# Nanobody edits against a tick BTB domain-containing protein

The starting design was a nanobody (VHH) that sat mainly through its CDR3 loop on a BTB domain-containing protein from Rhipicephalinae ticks. All structures and binding outcomes here were computed, not measured. Numbering runs sequentially along each chain shown, without an antibody scheme.

Target, possibly one domain of the protein: MVEISGAFNYALSHDRKFSVEAFLDSGEFTDFEFRVKPEDHPHIPERKFRVHKQFLAMRNEVFYAMFFGDLAEKSEVVITDLHPDGFELLLRYLYSGKPKMKSIDDALHARFAAKKYLVQGLVDACGTYIEKNLKPDRLCSFIDYYMQSREPEMDAIAETILTSSKAPEILSSKEFNDALEETGSIHR

Starting design: EVQLLESGGGLVQAGDSLRLSCAASGRTLSNYLVGWFRQAPGKEREFVAAIVWSSGTTYYADSVKGRFTISRDNAKNTVYLQMNSLKPEDTAIYYCAAGYGLNGAPNALRLIADYWGQGTQVTVSS

Here is the predicted structure of the unmutated complex.
Amino acid sequence: MVEISGAFNYALSHDRKFSVEAFLDSGEFTDFEFRVKPEDHPHIPERKFRVHKQFLAMRNEVFYAMFFGDLAEKSEVVITDLHPDGFELLLRYLYSGKPKMKSIDDALHARFAAKKYLVQGLVDACGTYIEKNLKPDRLCSFIDYYMQSREPEMDAIAETILTSSKAPEILSSKEFNDALEETGSIHR
Amino acid sequence: EVQLLESGGGLVQAGDSLRLSCAASGRTLSNYLVGWFRQAPGKEREFVAAIVWSSGTTYYADSVKGRFTISRDNAKNTVYLQMNSLKPEDTAIYYCAAGYGLNGAPNALRLIADYWGQGTQVTVSS
């Protein structure tokens, strides 16, 4: 009799829709590793995520291409353009079907990861979360992070701000205008 | 922001050679997977070749193996595609693409590349 893992028992014992997130936590049956180390932010430590290739491929066309295309090789991929929290939230969404962000920073990181990996459901969920919870004091550190790393990420943040029902409050805030002065003073 | 500018396309005869260049401006490509795609009229864009900038590891579509060679020049921030023994079937618009943080994942480049060039036409007459 094969011992059934705690992750498998959890999945079977819950009246849940098709969710196998416990196997992401336990690492059982994993066959691939992502190493996430943002190059532009060396102070953020590398995080490793062991995953299930077939499961991700069945849920997402980018992972399908990555794992089972003509040129699929290696048991690992290094990701250097995402925050590890964003990638984790992306994975947990794909495994559970539920968005798991607990802060604006989470939502911004997850939104960027979701846009890159073509996961529109998470993009939308993050946008809704940001709109409901947006405050000027939470964006300054996030803007600093993304201004140092990439312009496309800054464009995504600006789009979120400009489409928010709270845009007038944020665009007039001291925190936002102080951040904008540091990054775009030549335009002003 | 990175801008990719392809050059070197043109009209050639079957059997000829051509070298395409993809010059990147804005930032270095040191952590990018950089590749070439092509699109013939009425067809979908298809992978041709890619290079992992840091390691120099290369990937090729089966249809071009042995005829095409991808390389890069760190000093010029440029990727090259040397195309030998050209065939009429190689006629297409050739696009350069760059995807950040995709080491070992050339198949994903078409779907999630961060930057694309505007393309350069290659026409191979029979």

In CDR3, Tyr100 lay against the target's Glu39, Thr80 and Asp81, and Asn107 hydrogen-bonded to the backbone of target Ala65, Gly69 and Leu71. The binder's Phe47, Tyr59 and Pro106 gathered around that same leucine, while its Ala105, Leu111 and Ile112 covered a helical patch including target Val62 and Met66. Each mutant was built on and compared with the reference, the best design up to that point.

## 1. V52I and A108V

Benchmarked against the reference, this mutant ranked about equally for predicted binding. Position 52, in CDR2, made no lasting contact with either side chain. In CDR3, Ala108 had only grazed target Val62, Ala65 and Met66, and the larger valine settled against them. The closer fit brought no net gain in this pairing, and neither edit was kept.

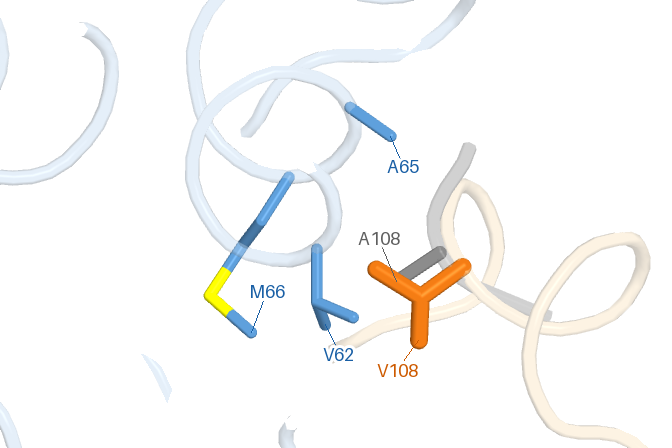
A108V beside Val62, Ala65 and Met66, with the old side chain gray, the new one orange and target residues blue. Dashes in these pictures mark polar contacts in a single prediction; a bond that most other predictions lack is treated as absent in the text.

## 2. Y100R and R110G

This pair was predicted to be favorable for binding. Arg100 gave up the tyrosine's contacts with target Glu39 and Thr80 but formed a salt bridge with Asp40, still resting on Asp81 and keeping its backbone hydrogen bond to Lys116. A positive charge plausibly suited these acidic loops. Position 110 had no steady contact before or after, though an indirect contribution remained possible. The mutant became the reference.

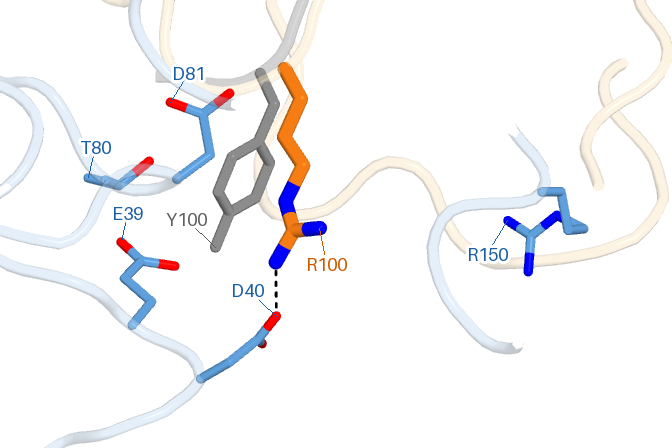
Y100R with target Glu39, Asp40, Thr80, Asp81 and Arg150.

## 3. Y59R and N107V

Under these edits, predicted affinity moved sharply downward. The mutant could not be placed reliably, so its contacts were unknown. Tyr59 in CDR2 had brushed target Leu71, Glu73 and Lys74, while Asn107 had hydrogen-bonded to the backbone of Ala65 and Leu71. A valine side chain cannot make such bonds, a likely cost, although Arg59 may have contributed.

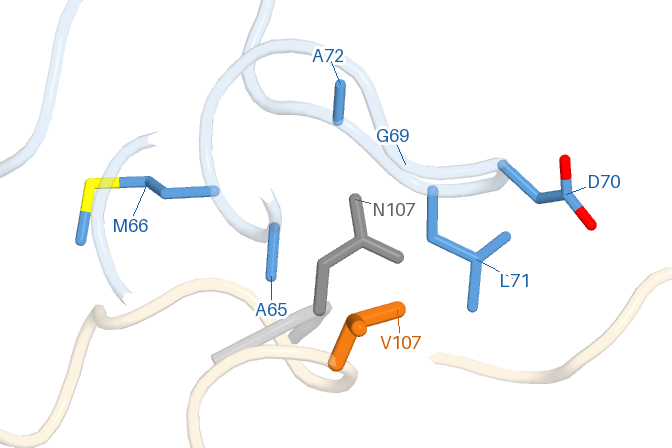
N107V with target Ala65, Met66 and Gly69 through Ala72.

## 4. N107Y and I112W

The computed outcome for engagement of the target was a large loss. No dependable binding position emerged. Tyrosine removed the compact amide at binder position 107, and tryptophan replaced an isoleucine nestled against target Val62, Lys116 and Leu118. Either ring may have been too bulky.

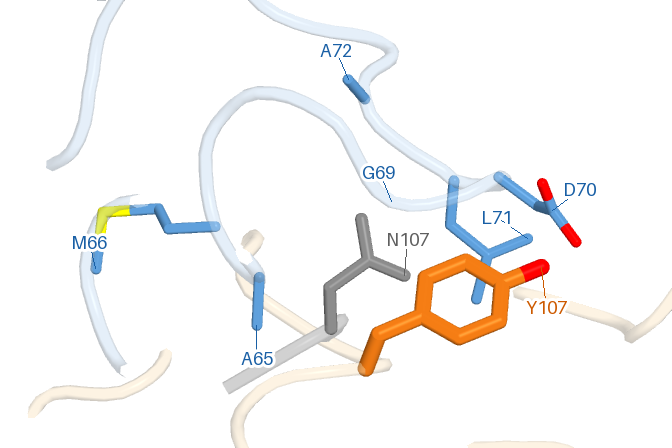
N107Y overlaid on the reference pose, with target Ala65, Met66 and Gly69 through Ala72.

## 5. Y59D and A108S

Swapping in these edits left a much weaker predicted binder. Its placement was uncertain. Both original residues had touched the target lightly, Tyr59 near Leu71 and Ala108 near Val62 and Met66. Polar replacements may have suited those hydrophobic neighbors poorly, but such faint contacts hardly explained so large a drop.

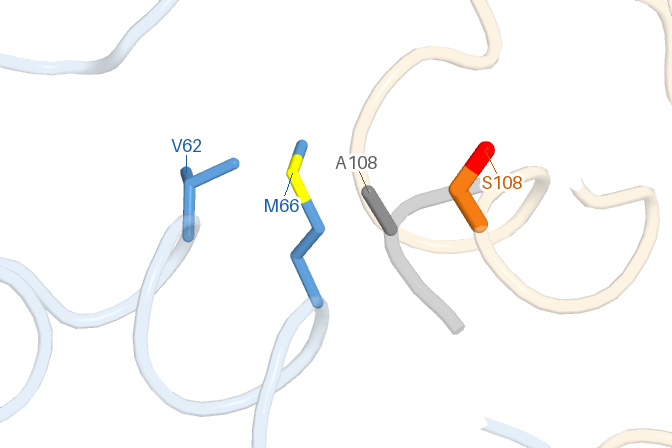
A108S overlaid on the reference pose, with target Val62 and Met66.

## 6. G101L and N103R

Under these CDR3 edits, the modelled interface became far weaker. No convincing complex formed. Gly101 had skimmed the target from Val78 to Asp81 and at Lys116, and Asn103 had lain near Val77 and Val78. Larger side chains may have crowded this close approach, or the loop may have needed glycine's flexibility.

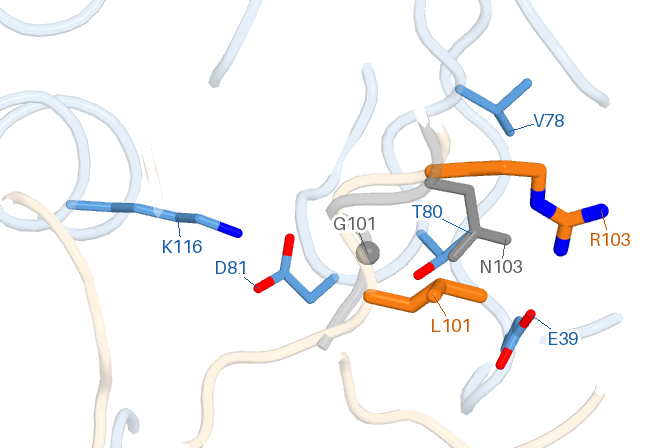
G101L and N103R with target Glu39, Val78, Thr80, Asp81 and Lys116.

## 7. S55D and A108V

Benchmarked against the reference, this mutant ranked higher for predicted binding. Val108 again filled in against target Val62, Ala65 and Met66, while position 55 in CDR2 stayed out of steady contact. Binder Asn31 gained a hydrogen bond to the target's Thr80 backbone, and Asn107 and Leu111 eased off target Ala65 and Val62, respectively. Since A108V had brought no gain with another partner and background in mutant 1, it could not be credited alone. Both edits were carried forward.

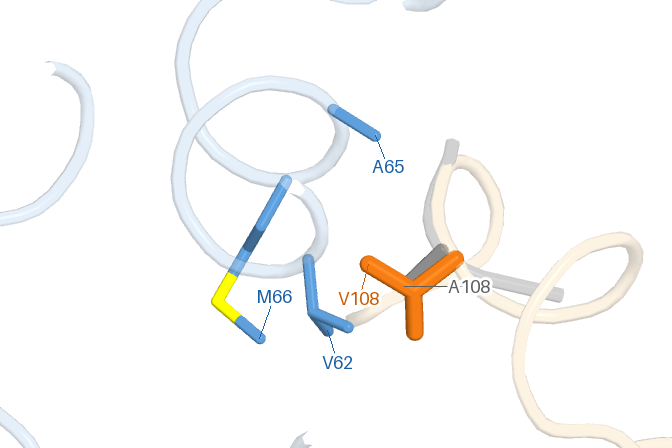
A108V with target Val62, Ala65 and Met66.

## 8. G101A and L102R

This pair was predicted to be strongly unfavorable for binding. The mutant found no reliable seat. Even alanine's methyl group may have been too much where Gly101 passed target Val78 to Asp81. Leu102 had also grazed target Lys116, so an arginine there could have met charge repulsion.

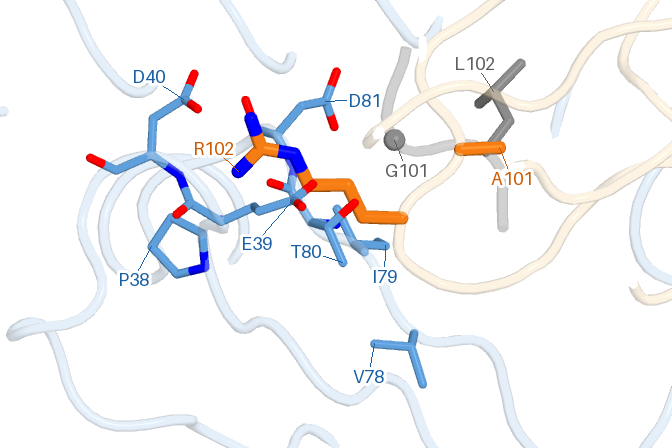
G101A and L102R overlaid on the reference pose, with target Pro38 to Asp40 and Val78 to Asp81.

## 9. R100N and P106D

Under these edits, computed affinity fell steeply. The binding position was unresolved. Neutral asparagine could not keep Arg100's salt bridge with target Asp40, and aspartate put a charge where the rigid, nonpolar Pro106 had leaned on target Leu71. Either could have been responsible.

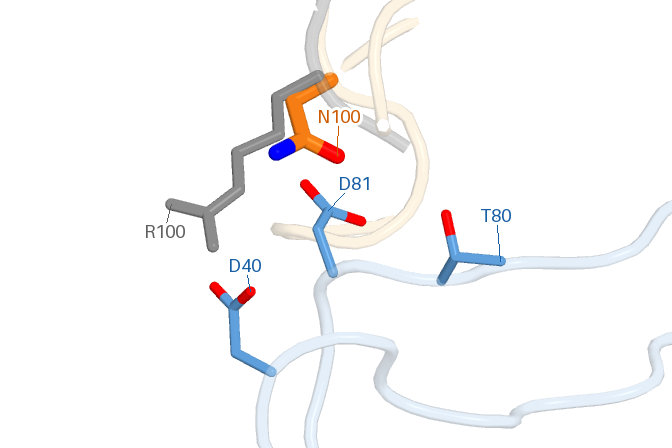
R100N overlaid on the reference pose, with target Asp40, Thr80 and Asp81.

## 10. R100N and G101Q

The predicted outcome for target engagement was a heavy loss. The binder shifted. Asn100 still touched target Asp81 but lacked the Asp40 salt bridge and the backbone bond to Lys116, and Gln101 only brushed Thr80. Binder Asn31 lost its bonds to target Thr80, and Asn107 left target Gly69. Added bulk at 101 may have displaced the loop just as its charged anchor was removed.

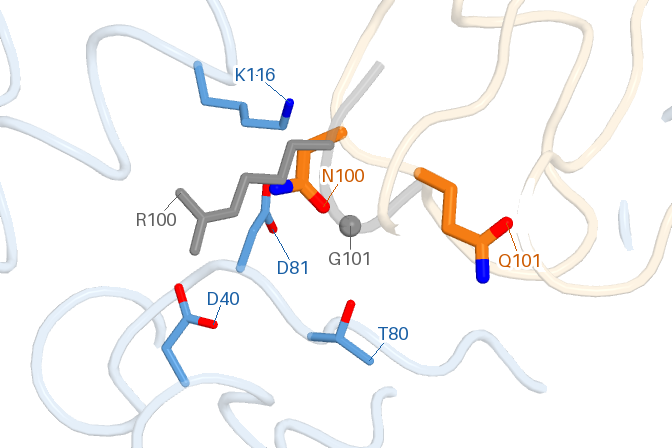
R100N and G101Q with target Asp40, Thr80, Asp81 and Lys116.

## 11. G104Y and P106R

Swapping in this pair gave a far weaker binder in the prediction. No trustworthy placement was found. Gly104 had lain just off target Val77, perhaps with too little room for a ring, and arginine took away the proline that met target Leu71.

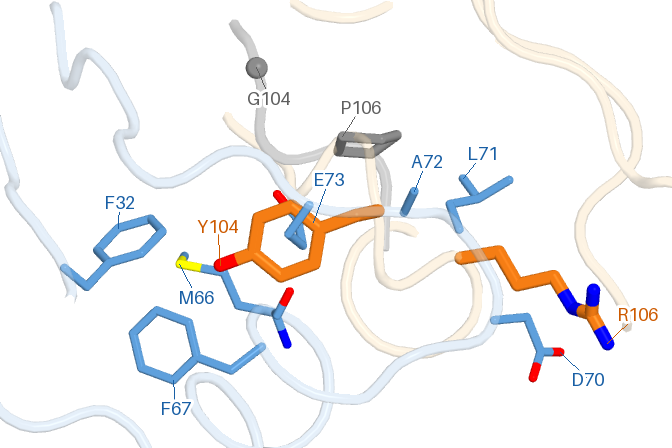
G104Y and P106R overlaid on the reference pose, with target Phe32, Met66, Phe67 and Asp70 to Glu73.

## 12. G101E and G104R

With these edits, the interface was predicted to become much weaker. The complex was again poorly defined. Long, charged side chains replaced glycines that ran close along target Val77 to Asp81, so crowding seemed likely. Glu101 might also have been repelled by the target's Asp81.

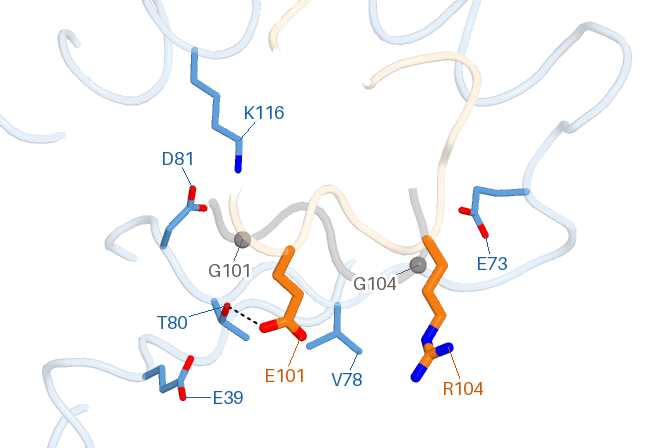
G101E and G104R with target Glu39, Glu73, Val78, Thr80, Asp81 and Lys116.

## 13. N107H and L111M

Benchmarked against the reference, this mutant ranked far lower for predicted binding. His107 lay against target Ala65, Met66 and Leu71 and kept the backbone bond to Ala65, but lost those to Met66 and Leu71. Met111 pressed more closely on target Glu61 and Val62 than leucine had, while binder Asn31 lost its bond to the Thr80 backbone. The extra packing apparently could not replace the hydrogen bonds.

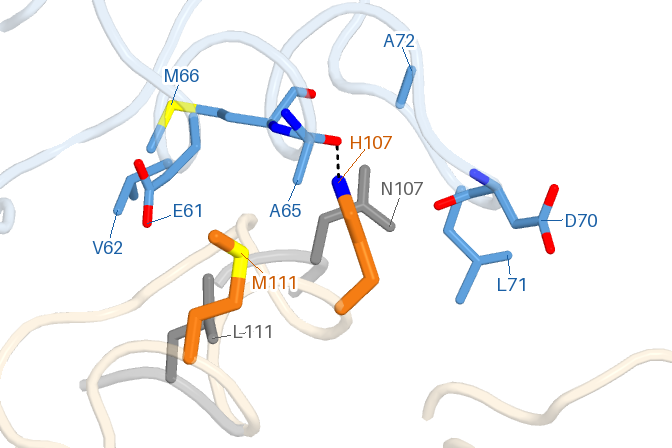
N107H and L111M with target Glu61, Val62, Ala65, Met66 and Asp70 to Ala72.

## 14. S30K and L111Y

This pair was computed to be highly unfavorable for binding. In CDR1, Lys30 reached target Glu39, which serine had only grazed, but formed no salt bridge. Tyr111 rested on target Ala65, whereas leucine had lightly touched Glu61, Val62, Ala65 and Leu118. These contacts did not explain the size of the loss.

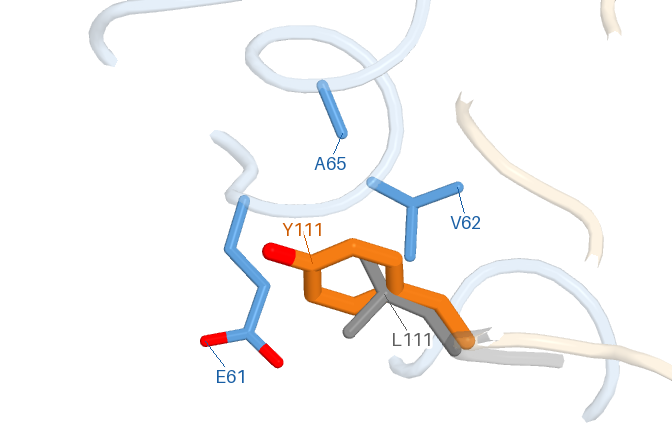
L111Y with target Glu61, Val62 and Ala65.

## 15. N103D and G104S

Under these edits, predicted affinity moved upward. Ser104 tucked against target Val77 and hydrogen-bonded to the backbone of Val78, suggesting that a small polar side chain fitted this strand where tyrosine and arginine may not have. Position 103 moved from near target Val77, Val78 and Thr80 to light contact with Lys74, an opposite charge.

Binder Arg27 gained contact with target Arg150, Asn107 traded its backbone partner Ala65 for Asp70, and Asn31 lost its bond to the Thr80 backbone. Neither edit was tested alone, and both entered the reference.

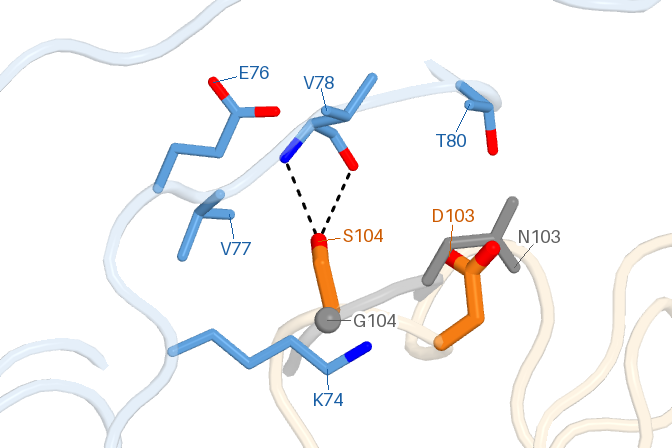
N103D and G104S with target Lys74, Glu76, Val77, Val78 and Thr80.

## 16. P106I and N107F

The modelled outcome for engagement was a severe loss. The mutant had no well-defined position. Isoleucine kept position 106 hydrophobic beside target Leu71 but lacked proline's backbone constraint, and phenylalanine could not reproduce Asn107's bonds to the target backbone at Asp70 and Leu71.

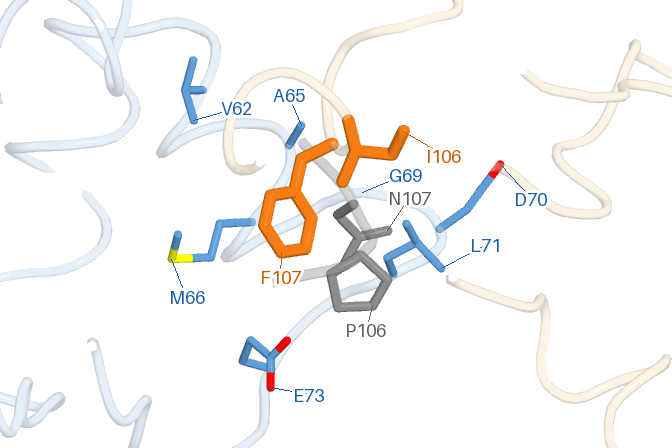
P106I and N107F with target Val62, Ala65, Met66, Gly69 to Leu71 and Glu73.

## The final design

Mutant 15 was the best overall, carrying S55D, Y100R, N103D, G104S, A108V and R110G. Its predicted binding ranked far above the start, with a confidently modelled interface.

Final design: EVQLLESGGGLVQAGDSLRLSCAASGRTLSNYLVGWFRQAPGKEREFVAAIVWSDGTTYYADSVKGRFTISRDNAKNTVYLQMNSLKPEDTAIYYCAAGRGLDSAPNVLGLIADYWGQGTQVTVSS

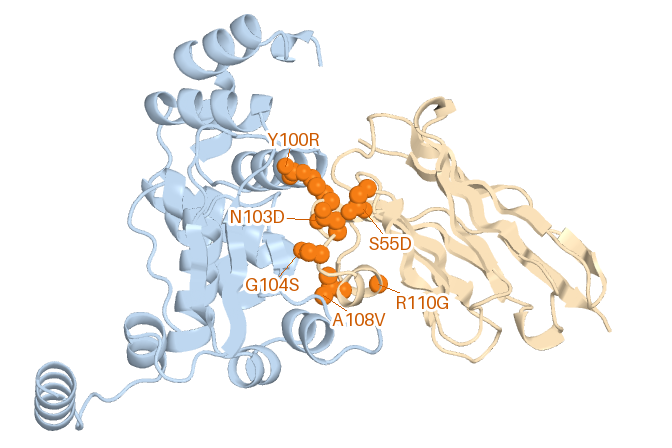
The final complex, with the target pale blue, the binder pale orange and side chains that differ from the start as orange spheres.

## What this target wants

The predictions favored a CDR3 with arginine at 100 facing the target's Asp40 and Asp81, glycine at 101, a small hydrogen-bonding serine at 104 against the Val77–Val78 strand, and proline at 106 on Leu71. Asparagine at 107 tied the binder to the backbone of the target's Leu71 loop, and modest aliphatic residues, Ala105, Val108 and Ile112, covered the patch around target Val62 and Met66.

Around this core, binder Phe47 and Tyr59 flanked target Leu71, Asn31 bonded to target Glu39 and Thr80, and Arg27 paired with target Glu151.

The predictions argued against any side chain at 101, bulk at 104, larger rings at 111 or 112, and replacing Tyr59, Arg100, Pro106 or Asn107. Because edits always came in pairs, the evidence was firmest at 101, 106 and 107, where varied replacements with varied partners all lowered predicted binding.